Mutating a minibinder against ComA

The starting design is a 91-residue minibinder that rests its second and third helices against the transcriptional regulatory protein ComA of Bacillus subtilis.

Target sequence: MGSSHHHHHHSSGLVPRGSHMSSQKEQDVLTPRECLILQEVEKGFTNQEIADALHLSKRSIEYSLTSIFNKLNVGSRTEAVLIAKSDGVL

Starting design: MKRLLERLFRHEIKYVKGARRKVKRLVGDPERLRNLRDVERQLRRGLRMLENLPAEKLTRRRINKFRIILRVADNIAFGILAPAKAIKAAQ

Backbone model:
């Protein structure tokens, strides 16, 4: 579905050609991993607990949360869950 | 509906404050405490938005958004508090 070809290449139709940004770019769809991380956040888990549950490093969880915050334009992990649920992504 | 939602928010804020005190006493973990503070901040933000919203503007869509805040806050706070109580019970 999503790929780096999104940006530029084709009539595959998911990215406007020759156009900058769209609101879509600023609110990109969360990846499956990002959704899993937010599911664990809603369970009350710490970053280390999420890392253990998903077999990732704590640093990887921290980077993923930063990416999620930027994609959703939010400032906290609770706000991220709220926006994702409100939008039906989660 | 507006007054009911306001009461539910105030009740949930009281629950989260109690959870924060219990977690501080039982385990004292800074990350869990920070996470409970974050939940409380979002509840207080939601209550402020609700209090400032005239009742005639409280649409079904907005009611659902307020209910999501309450549910998420309760889920996170419960998930933080339940392990803390289990740790105390084992001691």
């Amino acid at each position: 579905m999503g790929s780096s070809h999104h940006h530029h290449h084709h009539s595959s139709g998911l990215v406007p050609r020759g156009s900058h940004m769209s609101s879509q770019k600023e609110q990109d769809v969360l990846t499956p991993r990002e959704c899993l991380i937010l599911q664990e956040v809603e369970k009350g888990f710490t970053n280390q607990e999420i890392a253990d549950a998903l077999h990732l490093s704590k640093r990887s969880i921290e980077y993923s949360l930063t990416s999620i915050f930027n994609k959703l334009n939010v400032g906290s992990r609770t706000e991220a869950v709220l926006i994702a649920k409100s939008d039906g992504v989660l | 509906m507006k007054r009911l939602l306001e009461r539910l928010f105030r009740h949930e804020i009281k629950y989260v404050k109690g959870a924060r005190r219990k977690v501080k006493r039982l385990v004292g973990d800074p990350e869990r405490l920070r996470n409970l503070r974050d939940v409380e901040r979002q509840l207080r933000r939601g209550l402020r938005m609700l209090e400032n919203l005239p009742a005639e503007k409280l649409t079904r869509r907005r009611i659902n958004k307020f209910r999501i805040i309450l549910r998420v806050a309760d889920n996170i706070a419960f998930g933080i508090l339940a392990p803390a109580k289990a740790i105390k019970a084992a001691q």

All structures and binding changes here are computed predictions, not measurements. Binder helix 2 makes largely polar contacts with target T46, N47, E49 and the stretch from S76 to E79. Helix 3 lays mostly hydrophobic side chains against target E42, G44, T78, V81, L82 and K85. Each variant mutates the running best, which is initially this design.

1. Q: Binder Q42 lies against target T78, E79 and L82, binder I68 against target K85, and binder I80 against target G44. What happens to binding with Q42→M, I68→F and I80→S? A: Predicted binding gets much weaker. The variant has no reliable placement, and the blame cannot be divided among the mutations.

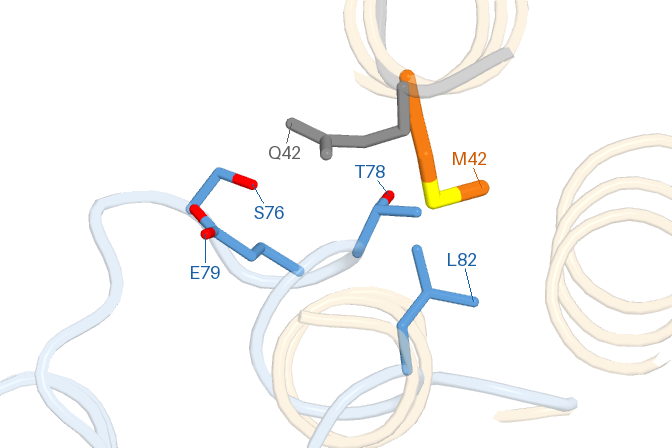
Q42→M overlaid on the earlier pose, with the old side chain gray, the new one orange, and target S76, T78, E79 and L82 blue. The close-ups each come from a single predicted structure, whose polar contacts are dashed; the text follows the consensus of the predictions, so the two can differ.

2. Q: Binder N75 touches and hydrogen-bonds to target E42. Could you say whether N75→K is a favourable change? A: Yes, it is predicted to be favourable, and this becomes the running best. K75 still touches target E42, while binder Q42 gains a hydrogen bond to target S76. That bond, and a positive charge near a glutamate, may outweigh repulsion from nearby target K85.

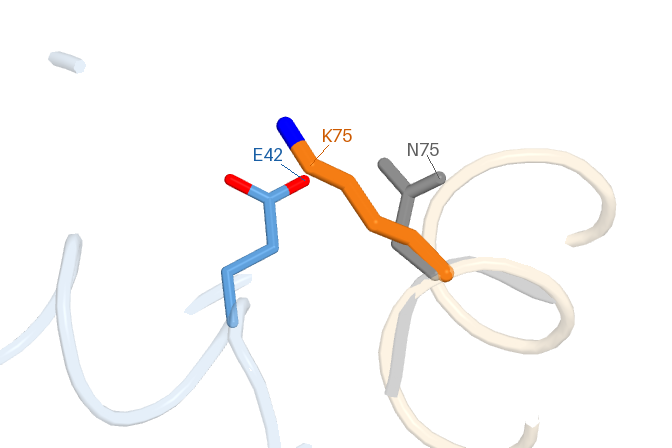
N75→K beside target E42.

3. Q: Binder R32 rests on target T46 and forms a salt bridge with target E49. Would R32→K be a gain or a loss? A: A large predicted loss, leaving the binder's position uncertain. Lysine keeps the charge, so arginine's reach or its flat, hydrogen-bonding tip probably matters.

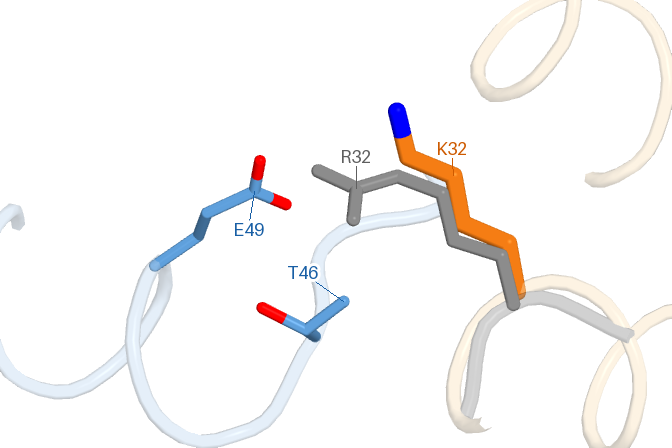
R32→K overlaid on the earlier pose, with target T46 and E49.

4. Q: Binder K57 sits in a loop without lasting target contact. Is the K57→R variant a poorer binder than the running best? A: No, it is modelled as equivalent, and is not kept. Arginine also stays clear of ComA, which likely explains the indifference.

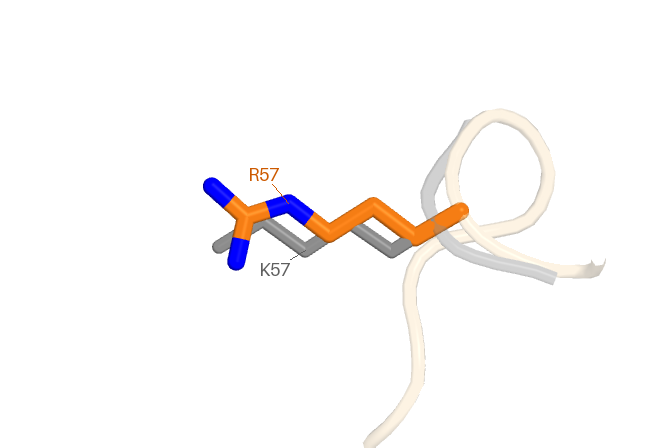
K57→R, with no target residue near enough to draw.

5. Q: Binder Q42 bonds to target S76 and touches T78, E79 and L82. In binder helix 3, N64 has no regular partner and K75 meets target E42. What happens with Q42→D, N64→E and K75→S? A: Computed binding gets far weaker. D42 keeps target S76 and T78 but loses L82, and brings a negative charge near target E79. S75 bonds to the backbone of target E42, and binder D38 loses its hydrogen bonds to target S76 and T78. Repulsion may unsettle this polar patch, though no mutation is isolated.

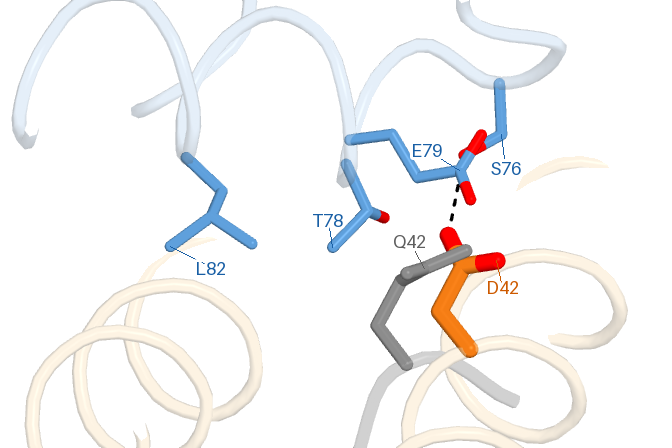
Q42→D among target S76, T78, E79 and L82.

6. Q: Binder E31 touches target T46 and bonds to the backbone of target N47. Binder Q42 bonds to target S76, and binder I68 now only grazes target L82, K85 and S86. Is combining E31→Q, Q42→E and I68→A favourable? A: No, the prediction is strongly unfavourable, and no dependable complex emerges. An acid near target E79 could contribute, as could either other mutation.

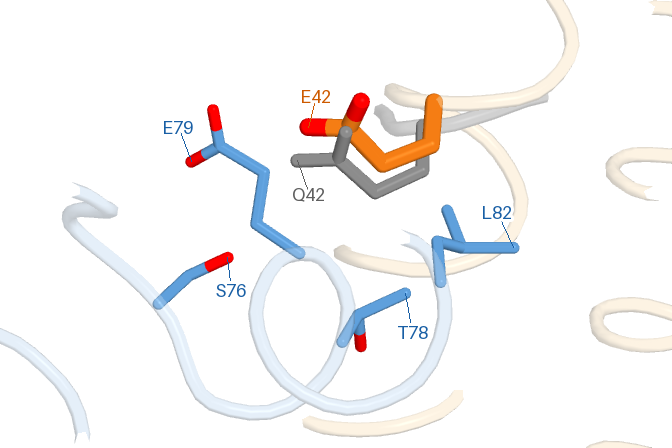
Q42→E among target S76, T78, E79 and L82.

7. Q: Binder T59 is a loop residue with no stable hold on ComA. Would T59→D be a gain or a loss? A: Neither, by prediction, so T59 stays. The aspartate finds no partner, and although binder D38 now presses against target T78, that seems to matter little.

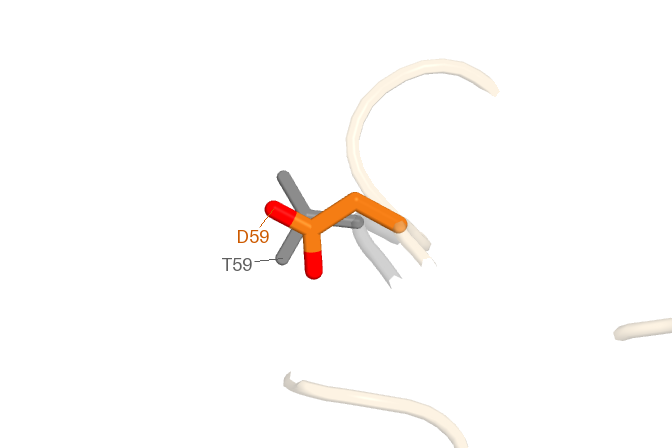
T59→D, with no target residue near enough to draw.

8. Q: Binder G79, in helix 3, brushes target K43 and G44. Is the G79→S variant a poorer binder than the running best? A: Yes, it is predicted to be far poorer. Serine contacts target K43, and binder K75 gains a salt bridge with target E42. These apparent gains do not explain the loss; perhaps so close an approach leaves little room for a side chain.

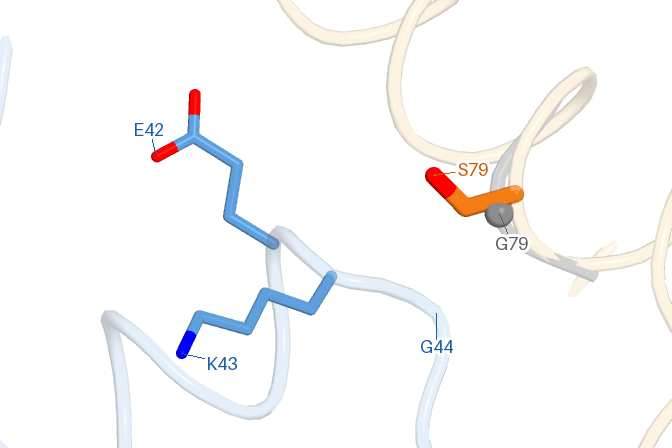
G79→S beside target E42, K43 and G44.

9. Q: Binder E31 holds target T46 and N47, binder I68 skims target L82, K85 and S86, and binder K75 touches target E42. What happens with E31→S, I68→V and K75→H? A: Modelled binding weakens sharply, with no trustworthy arrangement. Serine may be too short to reach target N47, but its effect cannot be separated from the others.

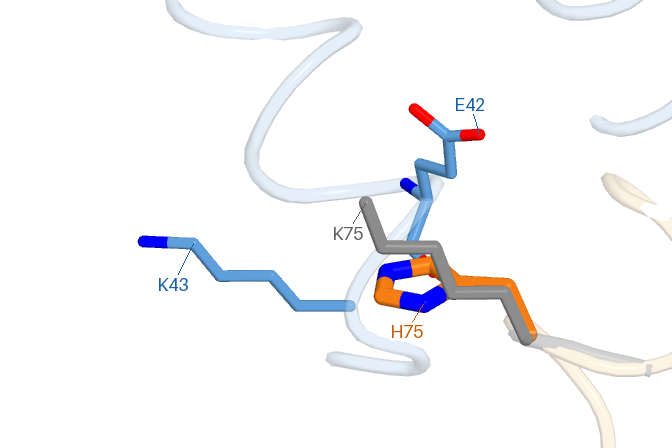
K75→H overlaid on the earlier pose, with target E42 and K43.

10. Q: Binder N35, in helix 2, leans on target R77. Could you say whether N35→A is favourable? A: No, it is computed to be highly unfavourable, and the binding position becomes unclear. Alanine presumably lacks the size and polarity that let an amide fit against the arginine.

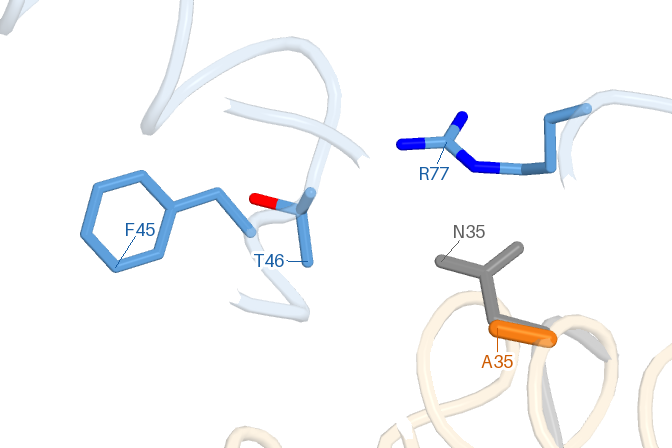
N35→A overlaid on the earlier pose, with target F45, T46 and R77.

11. Q: Binder E31 bonds to target N47, binder I68 lies lightly by target K85, and binder K75 meets target E42. Would E31→M, I68→E and K75→R be a gain or a loss? A: A heavy predicted loss, with no reliable contacts to inspect. Methionine cannot replace glutamate's hydrogen bond, which is one possible cause among several.

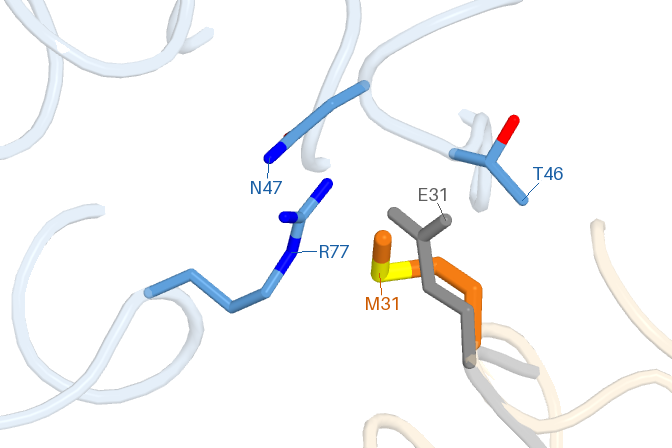
E31→M overlaid on the earlier pose, with target T46, N47 and R77.

12. Q: Binder E31 reaches from helix 2 to target T46 and the backbone of N47. Does E31→A alone make a poorer binder? A: Yes, a much poorer one in the prediction, with no settled placement. This isolates position 31 and suggests that glutamate's hydrogen bond and packing help anchor the helix.

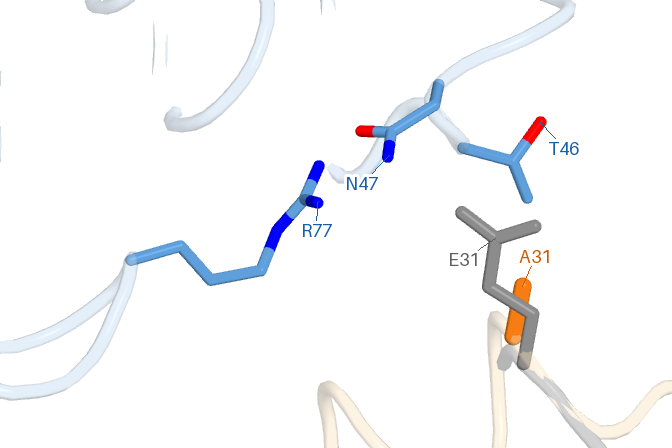
E31→A overlaid on the earlier pose, with target T46, N47 and R77.

13. Q: Binder Q42 bonds to target S76 while nestling among T78, E79 and L82. What happens if we go with Q42→K? A: Expected binding falls steeply, and the complex is poorly defined. Lysine might seem to suit target E79, but the site apparently prefers glutamine's shape and neutral amide.

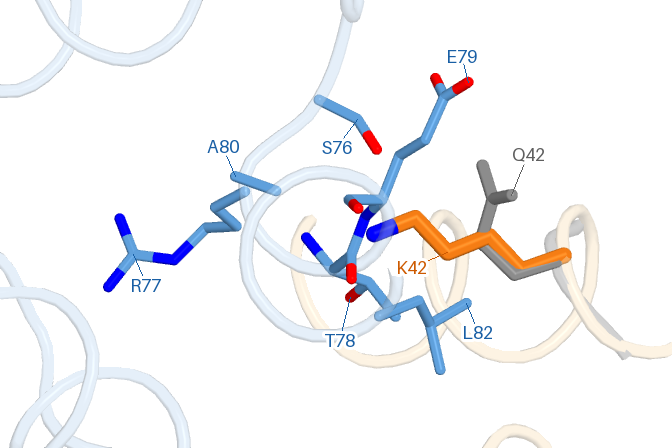
Q42→K overlaid on the earlier pose, with target residues including S76, T78, E79 and L82.

14. Q: Binder H11 in helix 1, A55 in a loop and P83 in helix 3 all lack persistent target contacts. Are H11→K, A55→E and P83→A favourable together? A: Yes, predicted binding improves, and all three enter the running best. None of the new residues engages ComA steadily, so contacts do not explain the gain. Removing proline may stabilize helix 3, but no single mutation can take the credit.

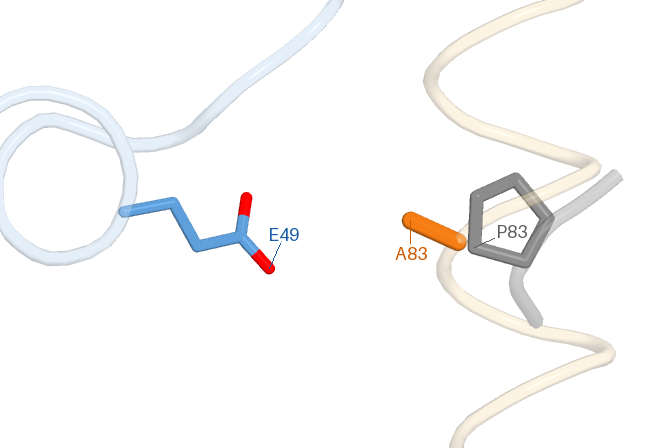
P83→A with target E49.

15. Q: Binder I69, in helix 3, sits against target L82. Would I69→V be a gain or a loss? A: Neither, as computed, and I69 stays. Valine still reaches target L82, so the smaller hydrophobic side chain appears sufficient.

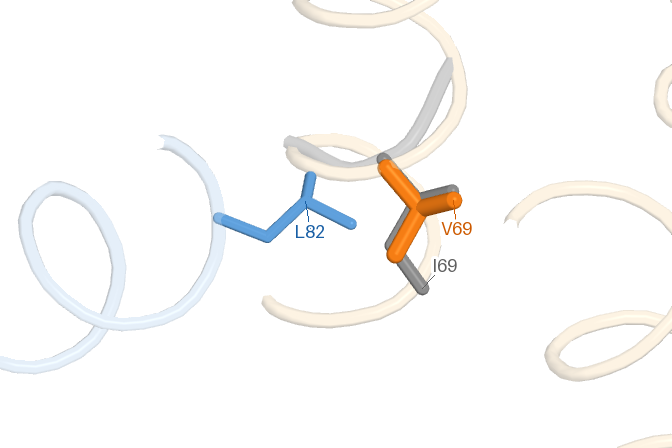
I69→V beside target L82.

16. Q: Binder R32 and R45 form salt bridges with target E49 and E79 respectively, while binder I68 grazes target L82, K85 and S86. Is the variant with R32→E, R45→Y and I68→V a poorer binder? A: Yes, far poorer by prediction, and it cannot be placed with confidence. Neither bridge can form with these replacements, and E32 would probably repel target E49, though each mutation's share is unknown.

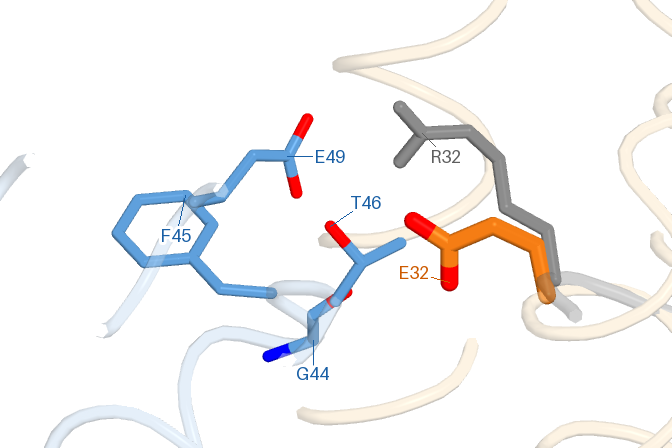
R32→E overlaid on the earlier pose, with target G44, F45, T46 and E49.

17. Q: Binder E31, R32 and Q42 make polar links to target N47, E49 and S76 respectively. What happens with E31→D, R32→Q and Q42→N? A: Predicted binding gets much weaker, without a convincing fit. Every side chain shortens and position 32 loses its charge, so lost reach, lost attraction or both may be responsible.

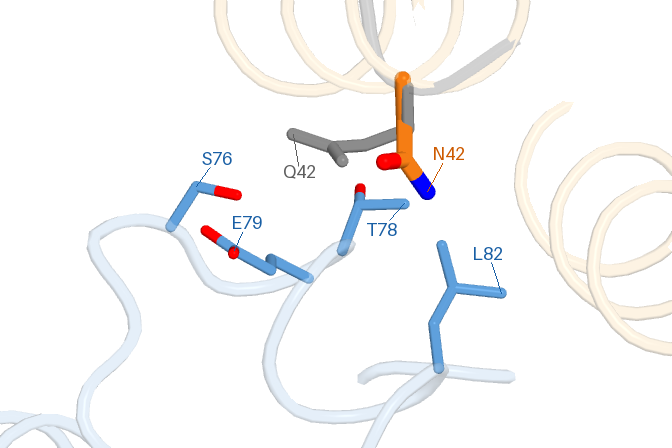
Q42→N overlaid on the earlier pose, with target S76, T78, E79 and L82.

18. Q: Binder R32 lies along target T46 and pairs with target E49. Could you say whether R32→S is favourable? A: No, it is modelled as very unfavourable, with the binder's location in doubt. Serine has neither length nor charge, and together with the lysine result this points to a need for arginine itself.

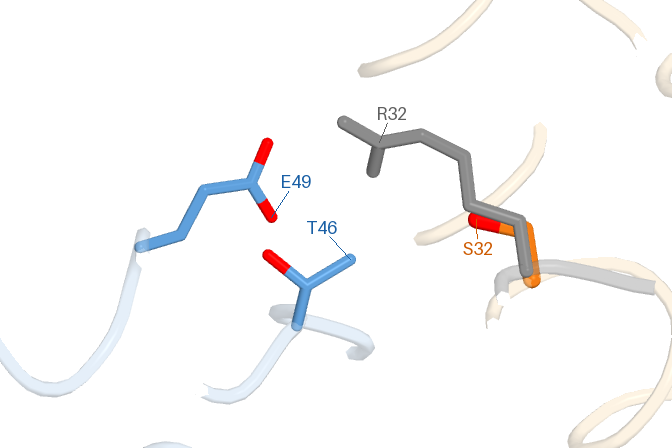
R32→S overlaid on the earlier pose, with target T46 and E49.

19. Q: Binder I80, in helix 3, covers G44 in a target loop. Would I80→V be a gain or a loss? A: Neither is predicted, so I80 stays. Valine keeps the contact, suggesting that isoleucine's extra carbon adds little.

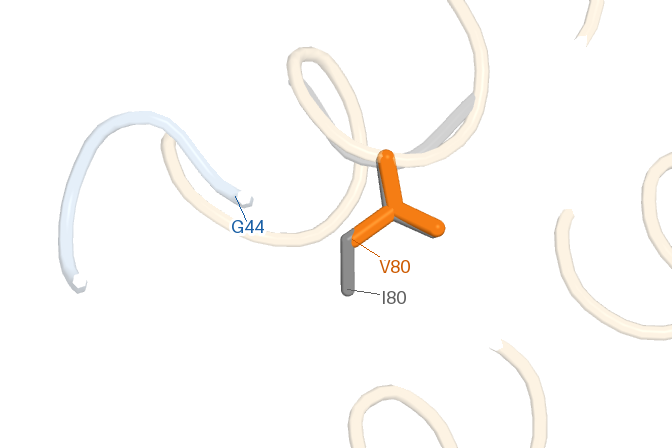
I80→V beside target G44.

The overall best carries H11→K, A55→E, N75→K and P83→A. It is predicted to bind far better than the starting design, with a confidently modelled interface.

Final design: MKRLLERLFRKEIKYVKGARRKVKRLVGDPERLRNLRDVERQLRRGLRMLENLPEEKLTRRRINKFRIILRVADKIAFGILAAAKAIKAAQ

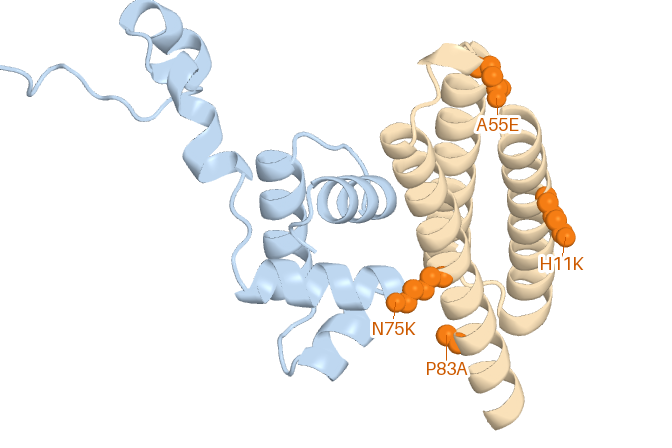
The final complex, with the target pale blue, the binder pale orange and side chains that differ from the start as orange spheres.

Against ComA, the predictions favour a precisely matched polar face on binder helix 2. Single mutations support glutamate at 31 for target T46 and N47, arginine at 32 for target T46 and E49, asparagine at 35 for target R77, and glutamine at 42 for target S76 and its neighbours. Binder D38, bonding to target S76 and T78, and binder R45, pairing with target E79, complete this face, although neither is mutated alone.

On helix 3, they favour lysine over asparagine at 75, beside target E42, and accept isoleucine or valine at 69 and 80, against target L82 and G44. Binder V72 and I76 add packing but are untested. Residues outside the interface can also improve predicted binding. The changes to avoid are shortening the polar side chains of helix 2, even from arginine to lysine, putting a charge at binder position 42, and replacing binder G79 with even a residue as small as serine.